Biochemist: We start from an antibody Fv against an Lrp/AsnC ligand binding domain-containing protein from Nocardioides.

The target sequence is: MTAFLTLEIRQGAGHEAVAEHLATIPEVLEAHTITGAGDMWARVVARSNADLQRVIDQVLADPGIERSTTVIALAAQIDHRVLPLARTAAGLSQS

The starting design is: VH: EVQLVESGGGLVQPGGSLRLSCAASGFTVSSYDIHWVRQAPGKGLEWVASISPLLSSTSYADSVKGRFTISADTSKNTAYLQMNSLRAEDTAVYYCARDYEPAYQVEDGGGGVPYWGQGTLVTVSS VL: DIQMTQSPSSLSASVGDRVTITCRASQSIYNRLAWYQQKPGKAPKLLIYSASTLQSGVPSRFSGSRSGTDFTLTISSLQPEDFATYYCQQVQYFGLILTFGQGTKVEIK

Co-folded model of the target and the binder:
Amino acid sequence: MTAFLTLEIRQGAGHEAVAEHLATIPEVLEAHTITGAGDMWARVVARSNADLQRVIDQVLADPGIERSTTVIALAAQIDHRVLPLARTAAGLSQS
Amino acid sequence: EVQLVESGGGLVQPGGSLRLSCAASGFTVSSYDIHWVRQAPGKGLEWVASISPLLSSTSYADSVKGRFTISADTSKNTAYLQMNSLRAEDTAVYYCARDYEPAYQVEDGGGGVPYWGQGTLVTVSS
Amino acid sequence: DIQMTQSPSSLSASVGDRVTITCRASQSIYNRLAWYQQKPGKAPKLLIYSASTLQSGVPSRFSGSRSGTDFTLTISSLQPEDFATYYCQQVQYFGLILTFGQGTKVEIK
């Protein structure tokens, strides 16, 4: 299952330090510093709802993270993909 | 206004079955986690089962696994607790309860469980 | 699984007393702890959620705090309507597991 986290970073804490922490967690697939609500956004995966709670607890272990909000992905409409773009860049578009 | 109304309690013999209902109004059961919590006479609160209809997930206390089944009917906006193979220790007032926040978006720490029904009494005796 | 150890199991106090009730979690639960008040024949009433946030409509004499895995409910000046049983409760929202403490009965001295 997939979830998206929005993280609020404590004033004085560095985004790079939080990103280093997140990188130690295999279930965190990507993270970005964002505009809008929150300071960082992360895509995480888990084996179950109980496993997701474990993953979120690991994320929150960094004291630079002040709070988080979790949104659950109910269905993948498009999975992460690179082949269509790579084909376009190489002139191998398919119709 | 959020309301939860339990029904279906009564007197039943050991080994018997009952189905409890938790009729919800003021919210859609499909969006929230619903819990059953029981209290034996003179005893503390004991969590029994939970359902997250949105996440298609259920959970049970060890004392009731294999005997009780929690479900929800979104068309009737009602959660259910099917209780089979009832024992004397299942005698309790059964409450249904709802989380503060929707299951699809949760802030850390959550909002607790502020919404409770009035309870329905289940008595298991010979 | 997470166990909640609540103490004391009962206490006697007078109106105006400061009352303190504690819960200890068997492992870190961050701030996912709530406190409830229950009177005989009634459903539990939420007092505090997220360890220290007061529920709407709850008097300010109630407060909650956290130190690691130790959680405390404090009633700063006990009132006649506060004689009840109090429960702490942990929830794992994504794991659908709730765990209640054993309860603390607050009685008139």

How does it sit?

Structural biologist: Structures and outcomes here all come from prediction, with no experiment behind them. Numbering runs sequentially along each chain, without an antibody scheme.

Heavy-chain CDR-H3 lies along a target strand, its Val106 and Asp108 pairing backbone to backbone with target Thr70 and Ser68. Light-chain Tyr30 and Arg32 face a helical stretch of the target, and light-chain Phe94 reaches both helix and strand.

Biochemist: What does light-chain Arg32→Thr do in CDR-L1?

Structural biologist: It ranks worse, so the starting design remains our reference, the best so far. Arginine rests against target Gln53 and forms a salt bridge with Asp57. Threonine is short and neutral, which probably costs that pairing, but the variant's placement is too uncertain to describe its contacts.

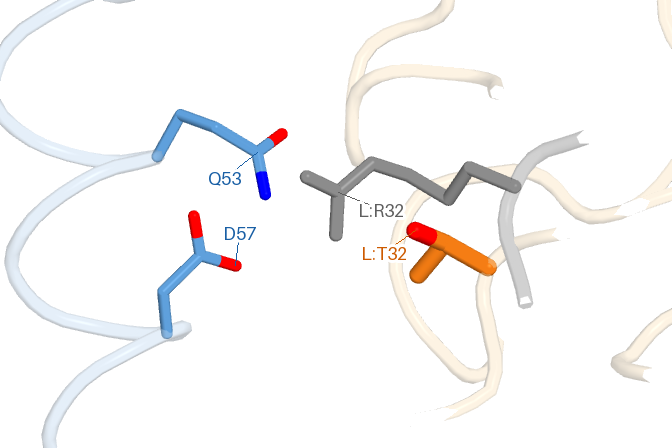
Light-chain Arg32→Thr near target Gln53 and Asp57, with the old side chain gray, the new one orange and target residues blue. These views use one predicted model apiece and draw its polar contacts as dashes; the description keeps to bonds found in a majority of the models.

Biochemist: And light-chain Gly95→Leu, in CDR-L3?

Structural biologist: Predicted affinity rises sharply, and this becomes the reference. Glycine only grazes target Asn49 and Ala50, whereas leucine packs against Ala50, plausibly burying nonpolar surface that glycine cannot cover. Elsewhere, heavy-chain Glu107 gains a salt bridge with target Arg67 and the light-chain Phe94 backbone bonds to target Gln53, although heavy-chain Leu55 and light-chain Arg32 lose some packing.

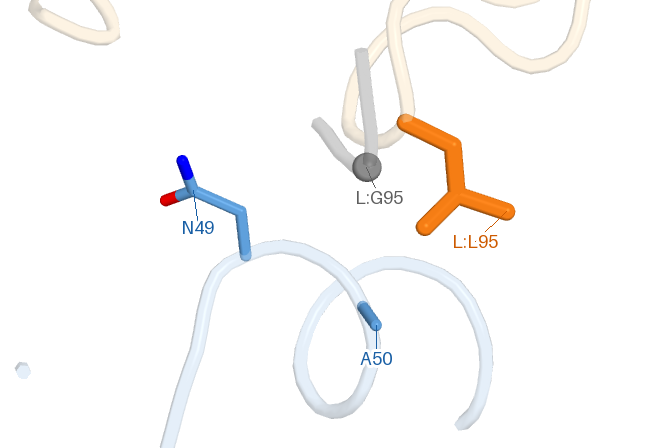
Light-chain Gly95→Leu beside target Asn49 and Ala50.

Biochemist: What about heavy-chain Ser57→Lys in CDR-H2 with light-chain Tyr30→Asn in CDR-L1?

Structural biologist: The pair is expected to hurt. Serine's hydrogen bond to target Asn49 gives way to a glancing contact. Tyrosine bonds to the target Asp57 backbone and covers Asp57, Leu60 and Ala61, while asparagine offers only a hydrogen bond to Asp57. Heavy-chain Asp108 also loses contacts. Either edit could be responsible.

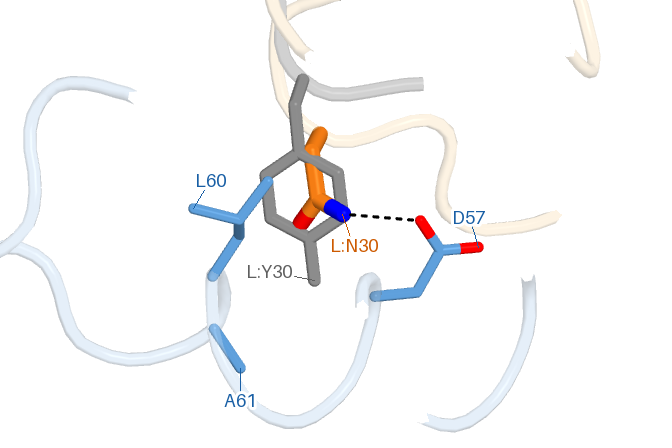
Light-chain Tyr30→Asn with target Asp57, Leu60 and Ala61.

Biochemist: How does heavy-chain Val106→Thr fare in CDR-H3?

Structural biologist: It ranks worse. The backbone bond with target Thr70 survives, and light-chain Tyr30 loses touch with target Ala61. Threonine has valine's shape with a hydroxyl replacing a methyl, so polarity may be unwelcome, but the contacts offer little explanation.

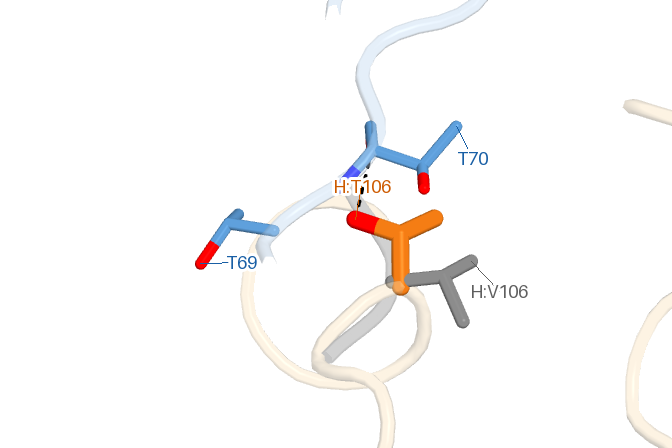
Heavy-chain Val106→Thr near target Thr69 and Thr70.

Biochemist: Suppose heavy-chain Gly109→Asn in CDR-H3 comes with light-chain Tyr30→Ile?

Structural biologist: That variant ranks better, and both edits enter the reference. Glycine has no stable contact, but asparagine meets target Leu60 and hydrogen bonds to the Ser68 backbone. Isoleucine keeps tyrosine's packing against target Asp57 and Leu60, without the hydrogen bond or the Ala61 contact. Heavy-chain Asp108 also trades several contacts for packing against target Ile56 and a bond to Thr70. The credit cannot be divided between the edits.

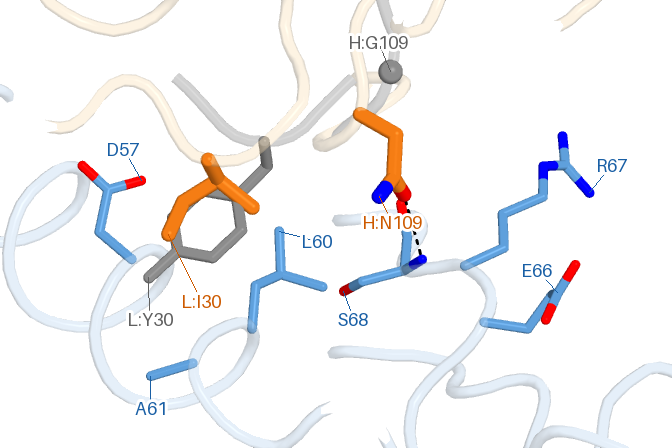
Light-chain Tyr30→Ile and heavy-chain Gly109→Asn around target Asp57, Leu60 and Ser68.

Biochemist: What comes of heavy-chain Leu54→Ile, in CDR-H2?

Structural biologist: Predicted affinity is essentially unchanged, and the reference keeps leucine. Both isomers lie against target Ile72, suggesting that this hydrophobic contact tolerates either branching pattern.

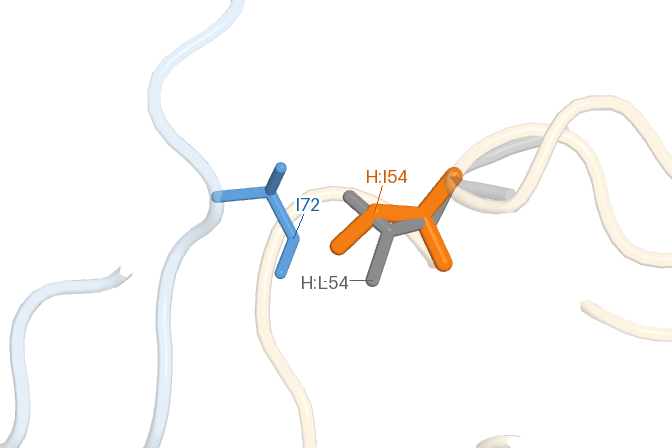
Heavy-chain Leu54→Ile beside target Ile72.

Biochemist: And heavy-chain Leu54→Glu together with heavy-chain Val106→Ser?

Structural biologist: Predicted affinity falls steeply. Glutamate merely brushes target Ile72, and serine loses valine's backbone pairing with target Thr70. Heavy-chain Gln105 comes off target Thr69, and light-chain Ile30 off target Asp57. A carboxylate is a poor partner for isoleucine, though the loosened strand pairing could matter as much.

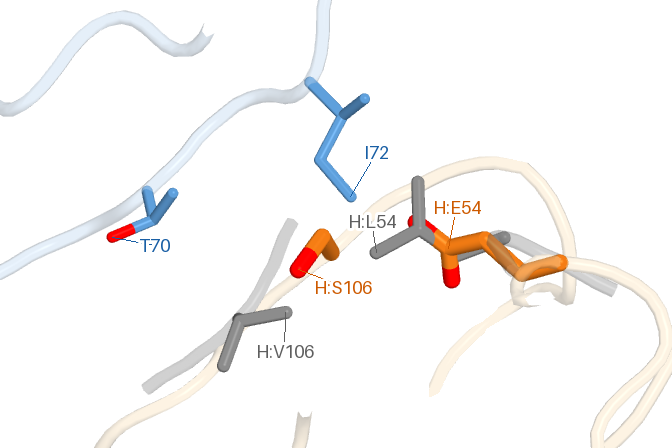
Heavy-chain Leu54→Glu and Val106→Ser near target Thr70 and Ile72.

Biochemist: What happens with light-chain Val91→His, in CDR-L3?

Structural biologist: It is expected to help, and joins the reference. Neither residue contacts the target consistently, so the contacts do not explain the gain. An indirect effect on loop shape is possible.

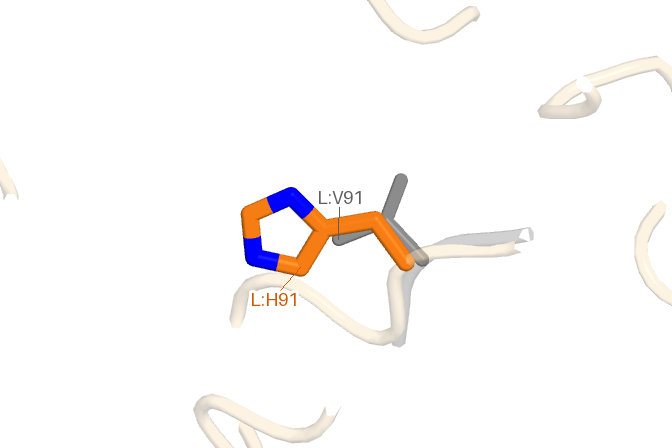
Light-chain Val91→His, with no target residue close enough to draw.

Biochemist: How about heavy-chain Asp108→Ser, in CDR-H3?

Structural biologist: It ranks far worse. Aspartate packs against target Ile56 and Ser68 and hydrogen bonds to Ser68 and Thr70. Serine keeps the backbone pairing and the Thr70 bond, but loses that packing and the additional Ser68 bond. Heavy-chain Asn109 gains a bond to the target Glu66 backbone, apparently without compensating. A carboxylate may simply be better at engaging two hydroxyls at once.

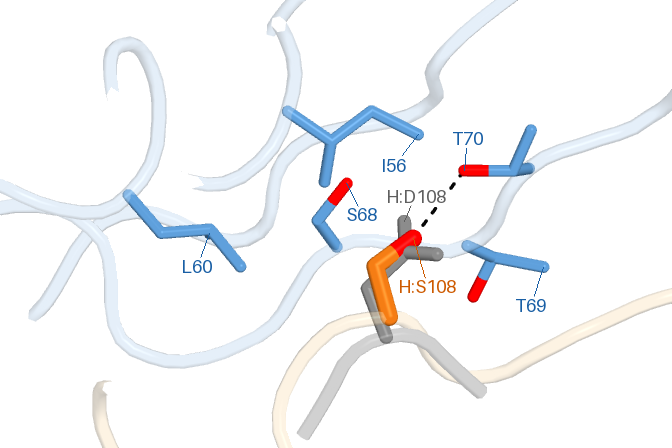
Heavy-chain Asp108→Ser among target Ile56, Ser68 and Thr70.

Biochemist: What does heavy-chain Val106→Leu do?

Structural biologist: It is expected to hurt badly. The backbone bond with target Thr70 persists, while light-chain Ile30 loses its packing against target Asp57. That hardly explains so large a drop. Valine's branching close to the backbone favors an extended strand, which leucine may support less well.

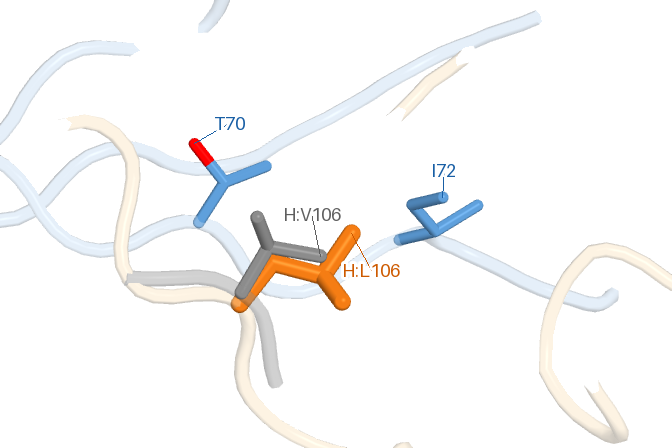
Heavy-chain Val106→Leu near target Thr70 and Ile72.

Biochemist: And heavy-chain Asp108→Glu with heavy-chain Asn109→Val?

Structural biologist: Together they rank far worse. Glutamate retains aspartate's hydrogen bonds but no longer packs against target Ser68. Valine leans on target Arg67 and, lacking an amide side chain, gives up asparagine's bond to the Ser68 backbone. Light-chain Phe94 also loses target Asn49. The longer acid, the missing amide or both could be at fault.

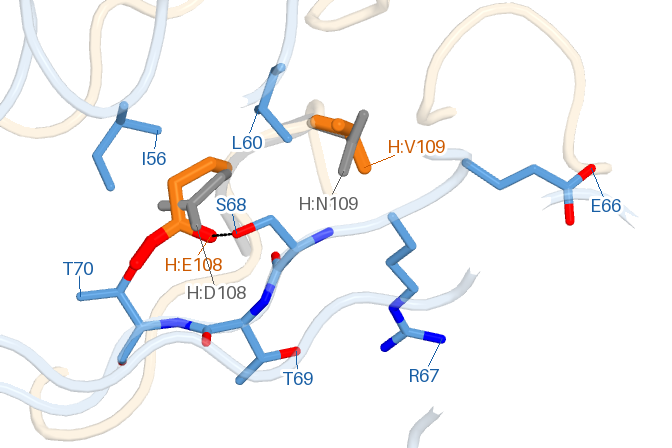
Heavy-chain Asp108→Glu and Asn109→Val with target Ile56, Arg67, Ser68 and Thr70.

Biochemist: What about light-chain Arg32→Lys plus light-chain Tyr93→Arg in CDR-L3?

Structural biologist: Predicted affinity falls a long way. Lysine bonds to target Ser68 in place of arginine's salt bridge with Asp57, while light-chain position 93 keeps its backbone bond to target Gln53. The binder shifts, gaining some contacts but losing the heavy-chain backbone pairing with target Thr70 and the salt bridge with target Arg67. Keeping the positive charge at light-chain 32 is not enough in this combination.

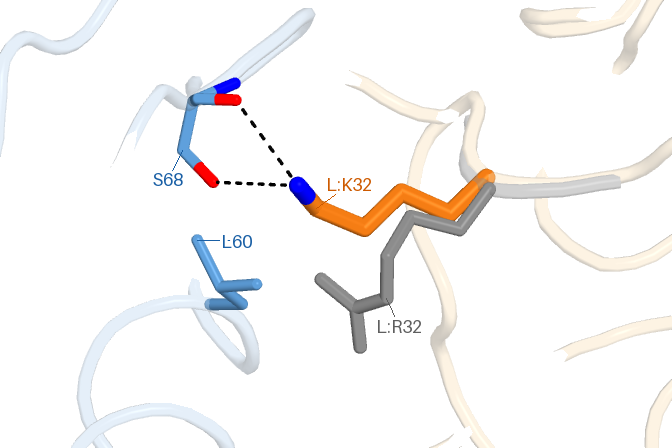
Light-chain Arg32→Lys near target Leu60 and Ser68, with the old binder overlaid on the new pose.

Biochemist: How do heavy-chain Val106→Gln and light-chain Ile30→Val fare together?

Structural biologist: This variant ranks far worse. Glutamine preserves the backbone bond with target Thr70, and heavy-chain Asn109 gains a bond to the target Glu66 backbone. The shorter light-chain valine still reaches target Leu60 but not Asp57. Reduced helix coverage may contribute, though it cannot be separated from the heavy-chain edit.

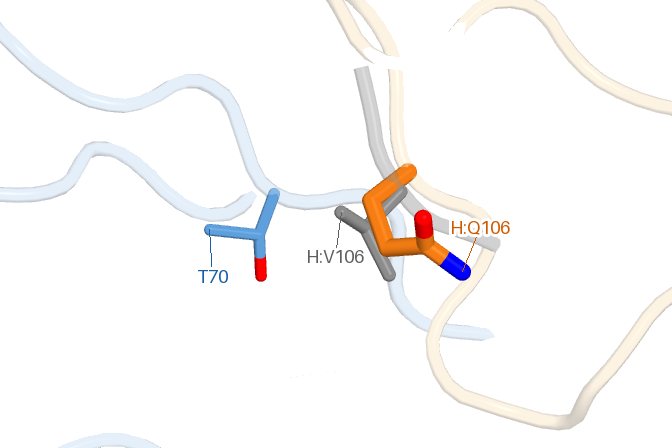
Heavy-chain Val106→Gln beside target Thr70.

Biochemist: What follows from heavy-chain Glu107→Pro, in CDR-H3?

Structural biologist: Predicted affinity rises, so proline goes into the reference. Glutamate's salt bridge with target Arg67 and hydrogen bond to Thr69 both disappear, and proline only skims Ser68. However, neighboring heavy-chain Asp108 gains a bond to the target Thr70 backbone. Proline's ring may hold the loop in a shape worth more than the lost contacts.

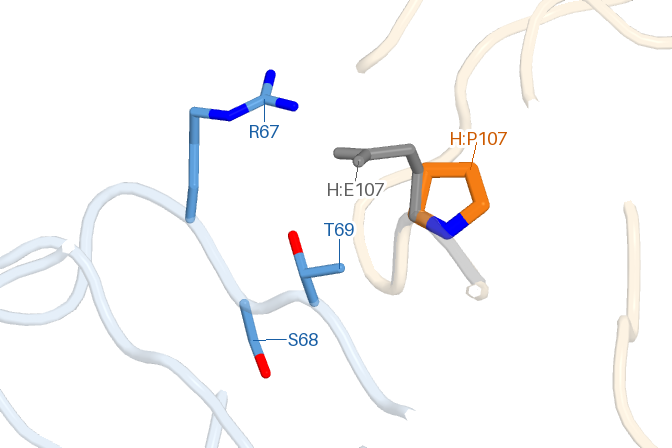
Heavy-chain Glu107→Pro along target Arg67, Ser68 and Thr69.

Biochemist: And heavy-chain Ser31→Thr, in CDR-H1?

Structural biologist: It ranks about the same, and serine stays. Neither residue has a lasting target contact, so the extra methyl presumably has little to act on.

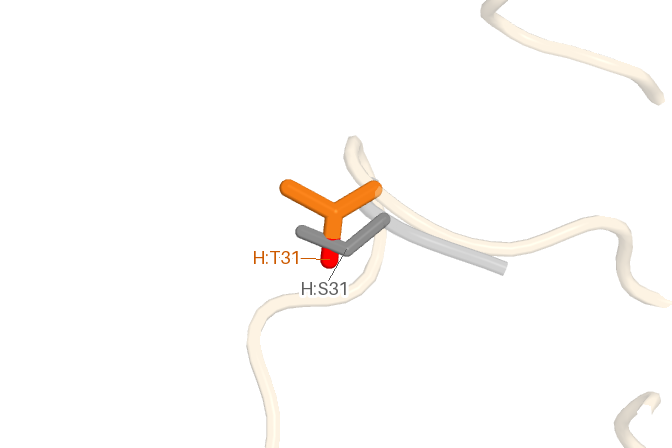
Heavy-chain Ser31→Thr, with no target residue near enough to show.

Biochemist: What does light-chain Phe94→Ala do in CDR-L3?

Structural biologist: It is expected to hurt greatly. The ring spans target Asn49, Leu52, Gln53 and Ile56 on the helix and Thr70 and Ile72 on the strand. Alanine reaches only Asn49 and Gln53, probably leaving a hydrophobic hollow unfilled. Heavy-chain Leu54 also loses target Ile72, though heavy-chain Val106 gains packing against Thr70.

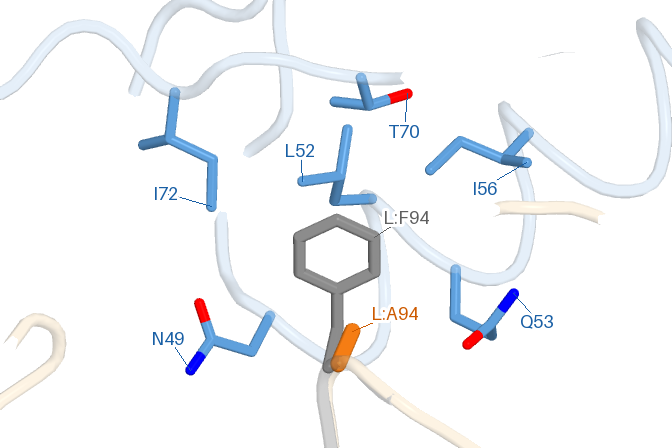
Light-chain Phe94→Ala among target Asn49, Leu52, Gln53, Ile56, Thr70 and Ile72.

Biochemist: And heavy-chain Val106→Ser with light-chain Phe94→Met?

Structural biologist: Predicted affinity falls sharply. Methionine keeps much of the ring's packing but misses target Ile56 and Thr70. Serine touches target Thr70 and bonds to its backbone, replacing valine's backbone-to-backbone pairing. The binder moves, and despite some new contacts, heavy-chain Leu54, Gln105 and Asp108 all lose packing. A flexible side chain may substitute poorly for the ring, but either edit could drive the loss.

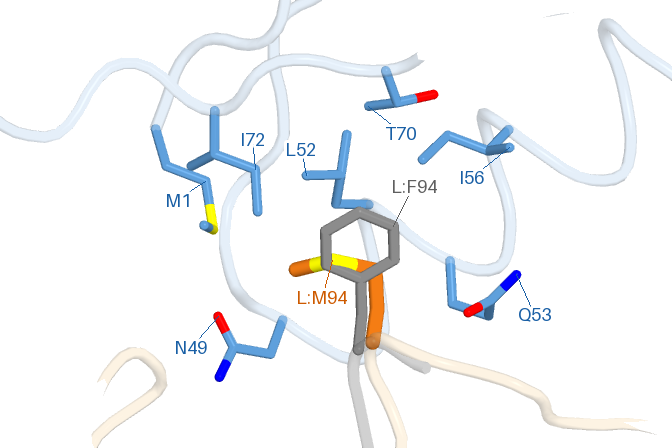
Light-chain Phe94→Met with target Leu52, Gln53, Ile56, Thr70 and Ile72.

Biochemist: What about heavy-chain Val106→His?

Structural biologist: It ranks worse. Histidine keeps the backbone bond with target Thr70 and adds packing there, but heavy-chain Leu54 parts from target Ile72. The bulkier side chain may disturb its surroundings more than the added contact repays.

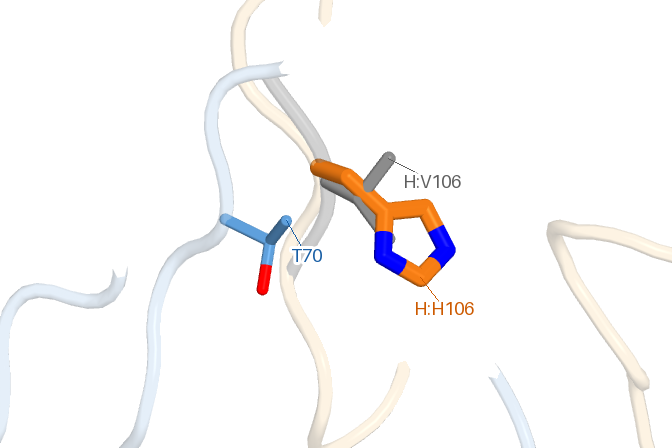
Heavy-chain Val106→His beside target Thr70.

Biochemist: Which design comes out best overall?

Structural biologist: The one carrying light-chain Tyr30→Ile, Val91→His and Gly95→Leu with heavy-chain Glu107→Pro and Gly109→Asn. It ranks far better than the start, and its interface is predicted with confidence.

Its sequence is: VH: EVQLVESGGGLVQPGGSLRLSCAASGFTVSSYDIHWVRQAPGKGLEWVASISPLLSSTSYADSVKGRFTISADTSKNTAYLQMNSLRAEDTAVYYCARDYEPAYQVPDNGGGVPYWGQGTLVTVSS VL: DIQMTQSPSSLSASVGDRVTITCRASQSIINRLAWYQQKPGKAPKLLIYSASTLQSGVPSRFSGSRSGTDFTLTISSLQPEDFATYYCQQHQYFLLILTFGQGTKVEIK

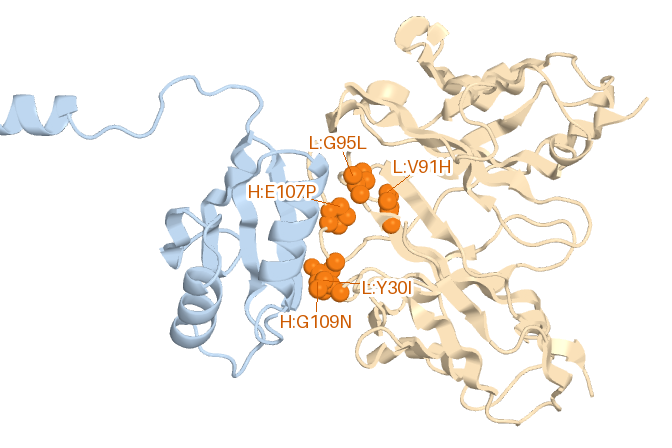
The whole final complex, with the target pale blue, the binder pale orange and side chains that differ from the start as orange spheres.

Biochemist: So what does this target want from a binder?

Structural biologist: The predictions favor gripping helix and strand together. On the light chain, that means aromatic Phe94 between the two, hydrophobic Leu95 against target Ala50, and Arg32 paired with target Asp57. Light-chain Ile30 covers target Asp57 and Leu60, though its support comes only from paired edits, and light-chain His91 is favored without a steady contact.

On the heavy chain, they favor CDR-H3 pairing its backbone with target Ser68 and Thr70, using compact, nonpolar Val106, rigid Pro107 and the short carboxylate of Asp108. The amide of heavy-chain Asn109 adds a hydrogen bond, again with only paired edits as evidence. Either leucine or isoleucine suits heavy-chain 54, against target Ile72.

They disfavor shrinking light-chain Phe94 or heavy-chain Asp108, giving up light-chain Arg32, and replacing heavy-chain Val106 with something larger or more polar, even when its backbone bond survives.